# Designing a minibinder against a Vgr protein

The target is a Vgr family protein from Enterobacteriaceae, possibly just one domain of it, belonging to the type VI secretion system. Its site is mostly β-strand, and the 72-residue binder meets it with a strand and two helices.

Target sequence: MSTGLRFTLEVDGLPPDAFAVVSFHLTQSLSSLFSLDLSLVSQQFLSLEFAQVLDKMAYLTVWQGDDVQRRVKGVVTWFELGENDKNQILYSMMRCTGNS

Starting binder: GLPLPAAFIKADEDGLYLEFVMDENGNARLSRYLVRNGEIRAASRFISKDELDKMTFEEFENIQAELLEKIQ

In silico complex, binder last:
Amino acid sequence: MSTGLRFTLEVDGLPPDAFAVVSFHLTQSLSSLFSLDLSLVSQQFLSLEFAQVLDKMAYLTVWQGDDVQRRVKGVVTWFELGENDKNQILYSMMRCTGNS
Amino acid sequence: GLPLPAAFIKADEDGLYLEFVMDENGNARLSRYLVRNGEIRAASRFISKDELDKMTFEEFENIQAELLEKIQ
């Protein structure tokens, strides 16, 4: 049981554990618009279609143990499925946009 | 190997960026980038899995502040 920091990405309509976060980039301009770009992994047996992800609300959450510390939400405007590695992990990339 | 995208930051898009990357062992790199007029200034901090497992959100925010100070 970890008591430190964890990062999760949830997408409306998908199981809360559909993705695990590998990396993220958060960009914020002076106009209060932002872009959240993520690299994600999921289980190979999870069948994902673009329509299940595109245009959905997504939430990046920073947890300390089980406590939410911060949440960033946006709309998925880009989603790309990558190749499996030899451990049968499916890599993907996602962009979310929204107001700060 | 583990593919990690490196190309989210555009040199011609001004802004302040936060990057967090975790490897397959749970170790992480936290970076801040300042892009201004096509120039990129960056600072990074390695965070081990053991450190991340014990890190509070306040400590995480403090590291971000330290990185920002380095790239001003």

The binder's first strand pairs with target V22 to L26, while its helices lie against target G4, L5, F7, V62, Q64, Q69 and R70. All structures and binding effects here are computed, and only experiments could confirm them. Each mutant is compared with the parent, meaning the best design so far. Substitutions are always in the binder, and target residues are labelled as such.

## The helices

As far as binding the target goes, D53N is predicted to be neutral. This helix 1 position hydrogen-bonds to target G4 backbone to backbone, which either residue can do. The pose shifts, giving up strand bonds to target F24 and L26 while adding contacts with target L30 and F7, for no net gain.

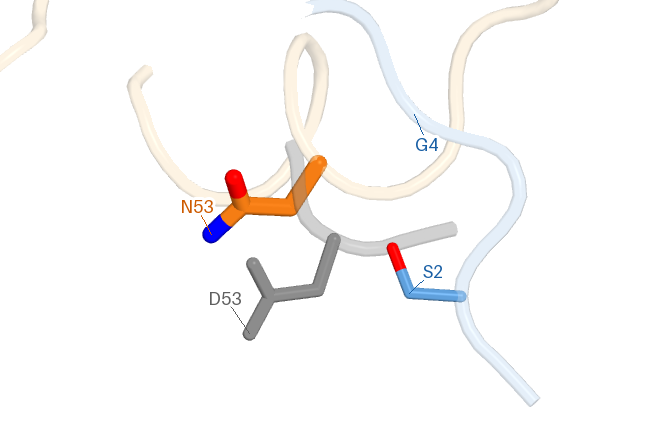
D53N near target S2 and G4, with the old side chain gray, the new one orange and target residues blue. Dashes in these pictures mark polar contacts in a single prediction; the text goes by what most predictions agree on, which may be fewer bonds.

The K70A mutant should bind about as well as the parent. Neither lysine nor alanine keeps a steady contact with the target from this spot in helix 2, so there is probably little to lose.

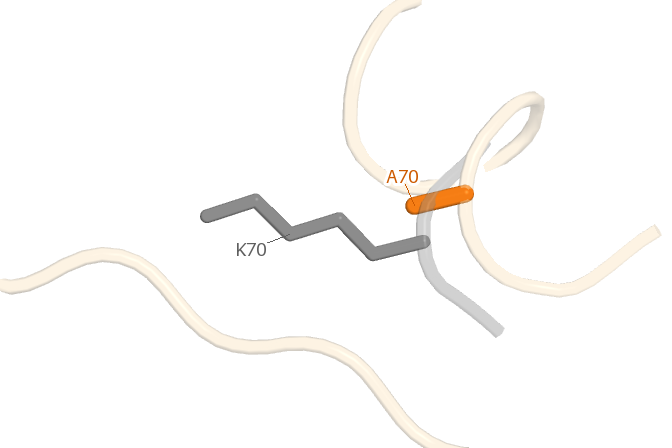
K70A, with no target residue close enough to draw.

In terms of predicted binding, F57Y is neither a gain nor a loss. In helix 2, F57 rests against target L5, V62, Q69 and R70, with a backbone hydrogen bond to target Q64. Tyrosine keeps all of this except the R70 contact, and its hydroxyl brings no apparent benefit.

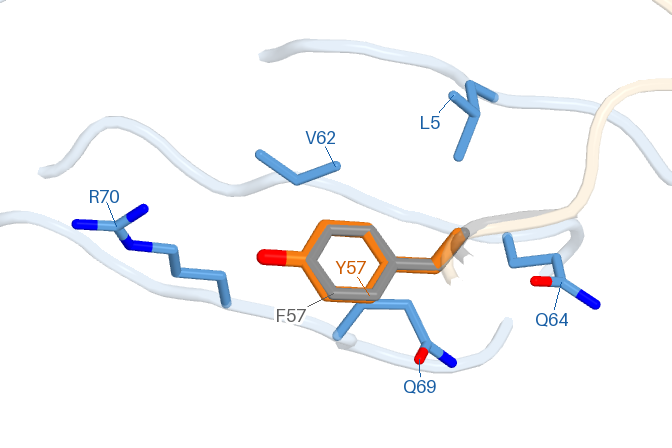
F57Y among target L5, V62, Q64, Q69 and R70.

For L52A with M55L, predicted affinity is lower than the parent's. L52, in helix 1, both presses against target L5 and bonds to its backbone, whereas alanine only grazes target G4 and L5. In the following loop, position 55 trades packing against target L5 for a backbone bond. Lost hydrophobic cover is a plausible cause, though the substitutions cannot be judged separately.

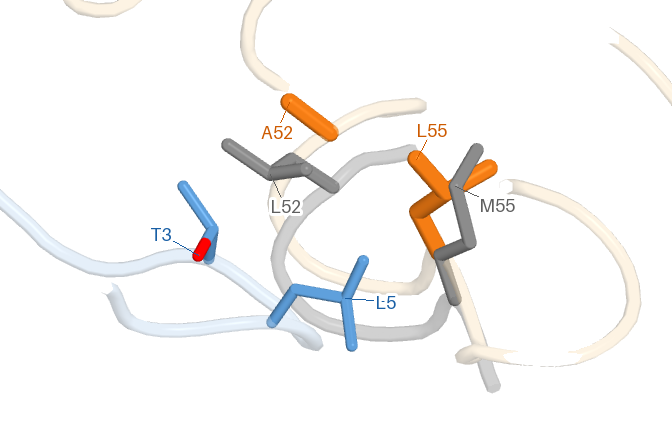
L52A and M55L beside target T3 and L5.

## The pairing strand and the loop before it

For target binding, E19Y is expected to be neutral. On the strand, E19 touches target H25 and hydrogen-bonds to it. Tyrosine loses that bond but lies across both target S23 and H25, apparently an even exchange in this parent.

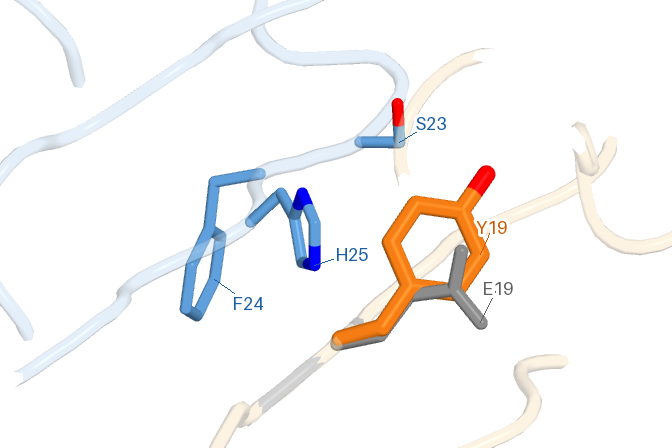
E19Y over target S23, F24 and H25.

The mutant combining A7P and Y17S should bind far more tightly than the parent. On the strand, Y17 simply leans on target T27, while serine hydrogen-bonds to target H25 and T27 and fits against H25. Elsewhere, binder D14 reaches target L30 and binder Y33 reaches target H25.

Loop position 7 has no steady target contact before or after, although proline could stiffen the loop. A small hydroxyl side chain plausibly suits these polar neighbours, but neither substitution is tested alone. Both are carried forward in the new parent.

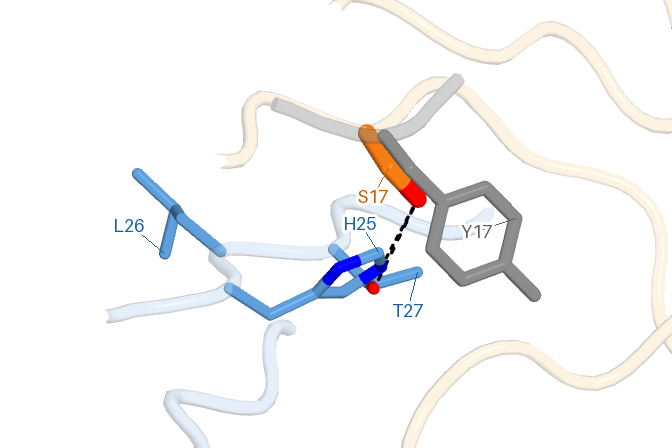
Y17S beside target H25, L26 and T27.

In binding terms, F8L with E13Q is predicted to leave things much as they are. Loop residue F8 now lies against target D37 and L38, and leucine exchanges that for a backbone hydrogen bond to target H25. Position 13 only brushes target S29 either way, and binder D14 loses touch with target L30.

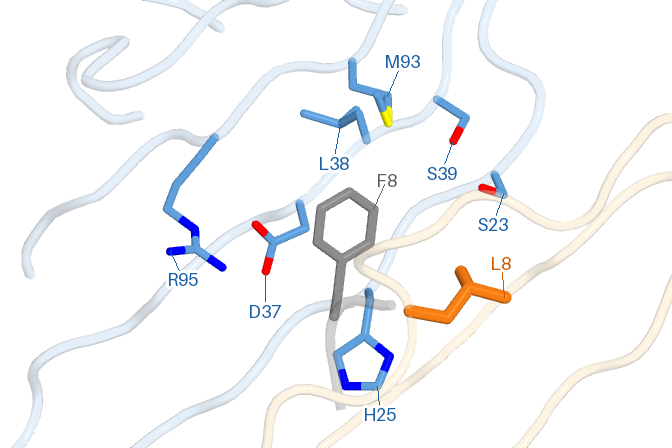
F8L near target S23, H25, D37, L38, S39, M93 and R95.

With E13D and L18G, computed affinity is far lower than the parent's. Position 13 still just skims target S29, and G18 retains the backbone bond to target L26. However, the S17 bond to target T27 and the Y33 contact with target H25 disappear, while binder E61 gains a salt bridge to target R70. Flexible glycine may destabilize the strand, though a contribution from E13D cannot be excluded.

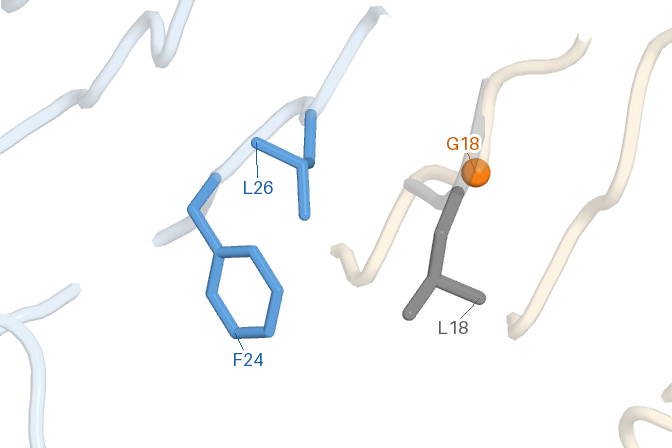
L18G next to target F24 and L26.

As for binding the target, F8K is predicted to be neutral. Lysine gives up the ring's contacts with target D37 and L38 and finds no steady partner, even with that aspartate nearby. This suggests the loop's packing here contributes little.

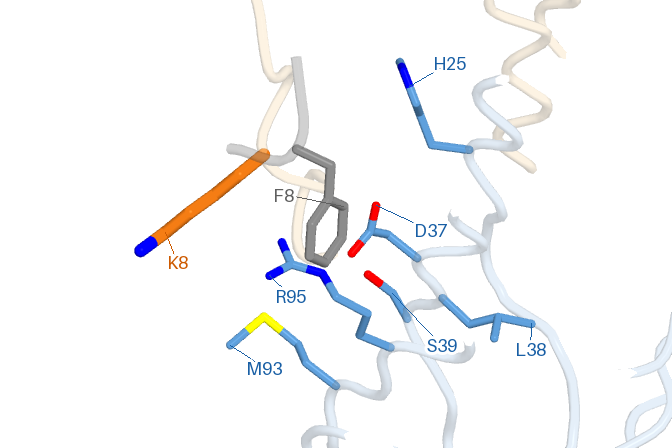
F8K near target H25, D37, L38, S39, M93 and R95.

The mutant carrying L18Y and F57V should bind less tightly than the parent. Y18 keeps the backbone bond to target L26 and adds packing against target F24 and L26. The smaller V57 holds target L5, Q64 and Q69 but no longer reaches V62 or R70. The D14 contact with target L30 and the S17 bond to target T27 also go, although E61 again pairs with target R70. Either substitution could be responsible.

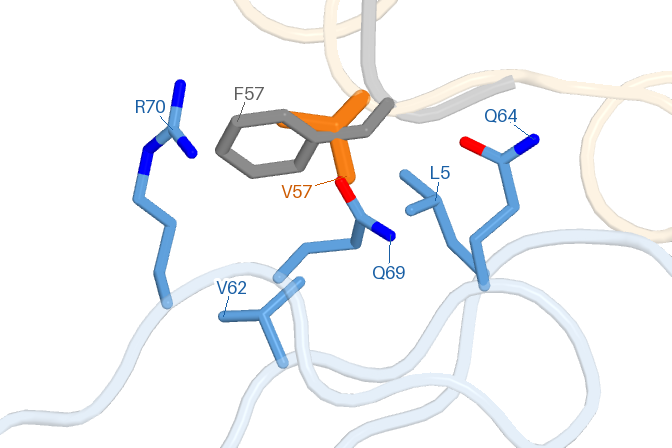
F57V among target L5, V62, Q64, Q69 and R70.

In terms of predicted binding, G15S is an improvement over the parent. At the start of the strand, glycine hardly meets target Q28 and S29, while serine settles against S29. The added contact and a less flexible backbone may both help. The E61 salt bridge to target R70 appears too, but it also occurs in mutants predicted to be weaker, so it is a doubtful explanation. G15S joins the parent.

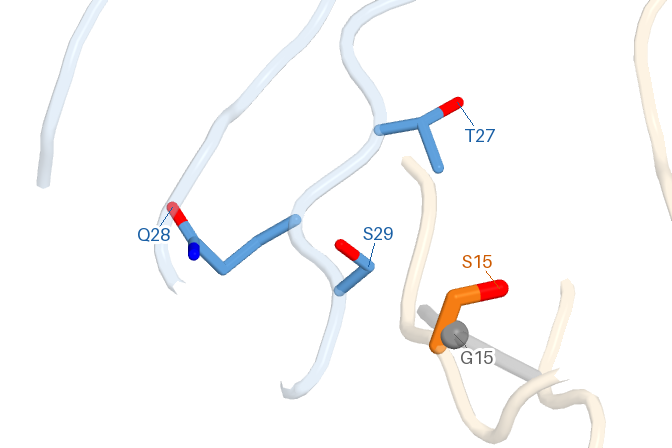
G15S beside target T27, Q28 and S29.

For L18V, expected affinity is similar to the parent's. The backbone bond to target L26 stays, and side-chain packing moves from target F24 to L26. Hydrogen bonds from S17 to target T27 and from E19 to target H25 drop out without evident cost. Valine is hydrophobic and comfortable in strands, which may be enough here.

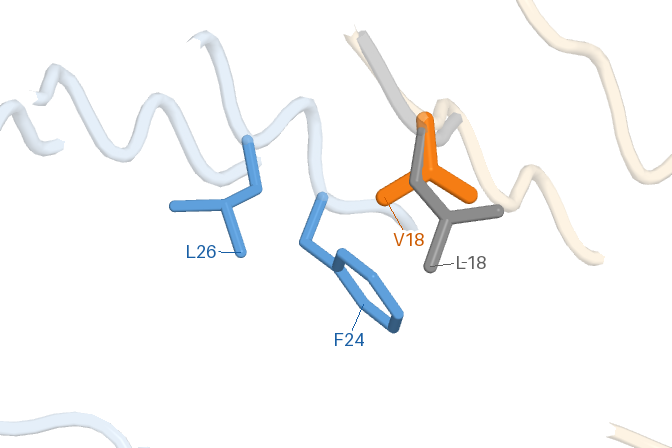
L18V next to target F24 and L26.

## Across the strand and helices

As far as binding goes, L16M with F60P is predicted to be severely detrimental. In the parent, L16 pairs with the backbone of target Q28, and F60 in helix 2 covers target L5 and F7. The mutant cannot be placed reliably on the target, so its contacts are unknown. Proline removes an aromatic ring and tends to break helices, making it the likelier cause, but that is an inference.

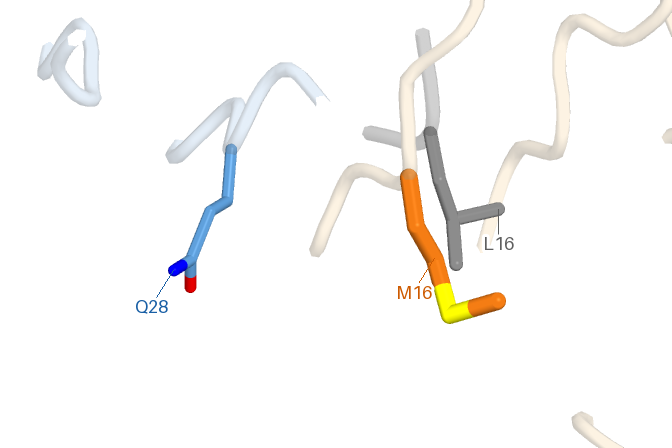
L16M near target Q28.

The F57I mutant should bind about as well as the parent. Isoleucine keeps the backbone bond to target Q64 and the packing against target Q69 and R70, while letting go of target L5 and V62. An aromatic ring therefore seems optional at this position.

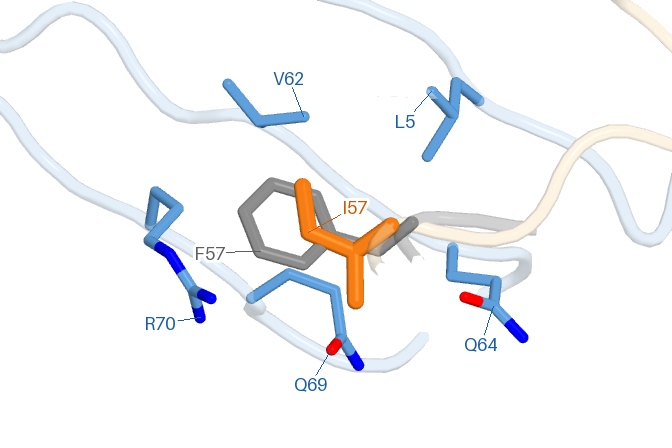
F57I among target L5, V62, Q64, Q69 and R70.

In predicted binding, E19F is a step up from the parent. Phenylalanine replaces the hydrogen bond to target H25 with a ring lying across target S23 and H25. Binder P7 now touches target H25 as well, while Y33 leaves it and S17 loses its bond to target T27.

Tyrosine reaches the same target residues without a predicted gain, but in the starting design. The difference could lie in the hydroxyl or in the intervening substitutions, and the contacts do not settle which. E19F is carried forward.

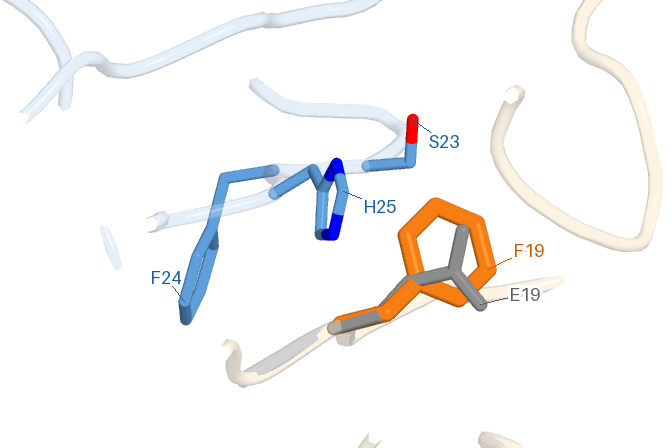
E19F over target S23, F24 and H25.

With D53Y, modelled affinity is similar to the parent's. The backbone bond to target G4 persists and another forms to target T3, while binder L52 stops packing against target L5. As with asparagine, the side chain's identity seems to matter little.

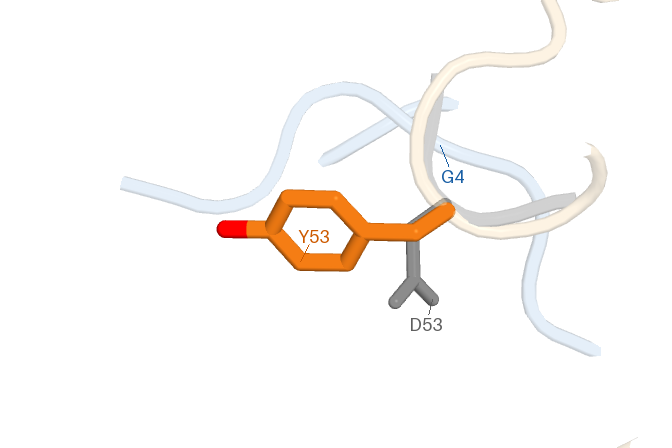
D53Y beside target G4.

## What the target wants from a binder

The best design carries A7P, G15S, Y17S and E19F. It is predicted to bind far better than the starting design, with a confidently modelled interface.

Final binder: GLPLPAPFIKADEDSLSLFFVMDENGNARLSRYLVRNGEIRAASRFISKDELDKMTFEEFENIQAELLEKIQ

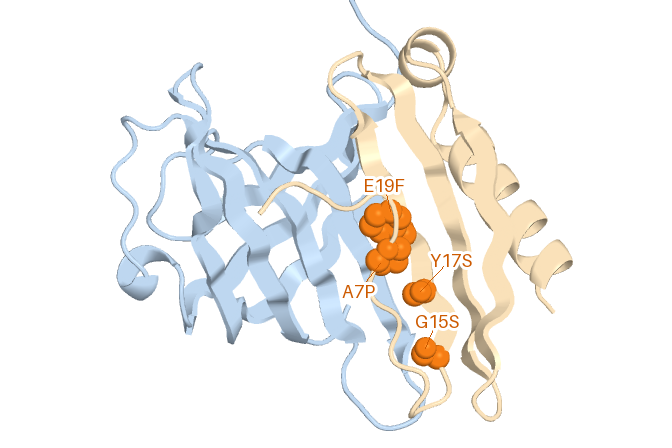
The final complex, with the target pale blue, the binder pale orange and side chains that differ from the start as orange spheres.

The predictions favor an extended backbone pairing, with binder D14, L16, L18, F20 and M22 bonding to target L30, Q28, L26, F24 and V22 respectively. Along it, they favor serine at 15 against target S29, serine at 17 by target H25 and T27 (introduced together with P7), and phenylalanine at 19 over target S23 and H25. Leucine or valine serves at 18.

The favored designs also keep hydrophobic side chains on target L5 and F7, supplied by binder F20, L52, M55 and F60, though none of these is tested alone. Position 57 accepts phenylalanine, tyrosine or isoleucine, and positions 8, 53 and 70 tolerate the substitutions tried.

The predictions argue most strongly against glycine at 18 and proline at 60, and less strongly against alanine at 52 with leucine at 55, or tyrosine at 18 with valine at 57. Each warning comes from a double mutant, so the individual culprit remains uncertain.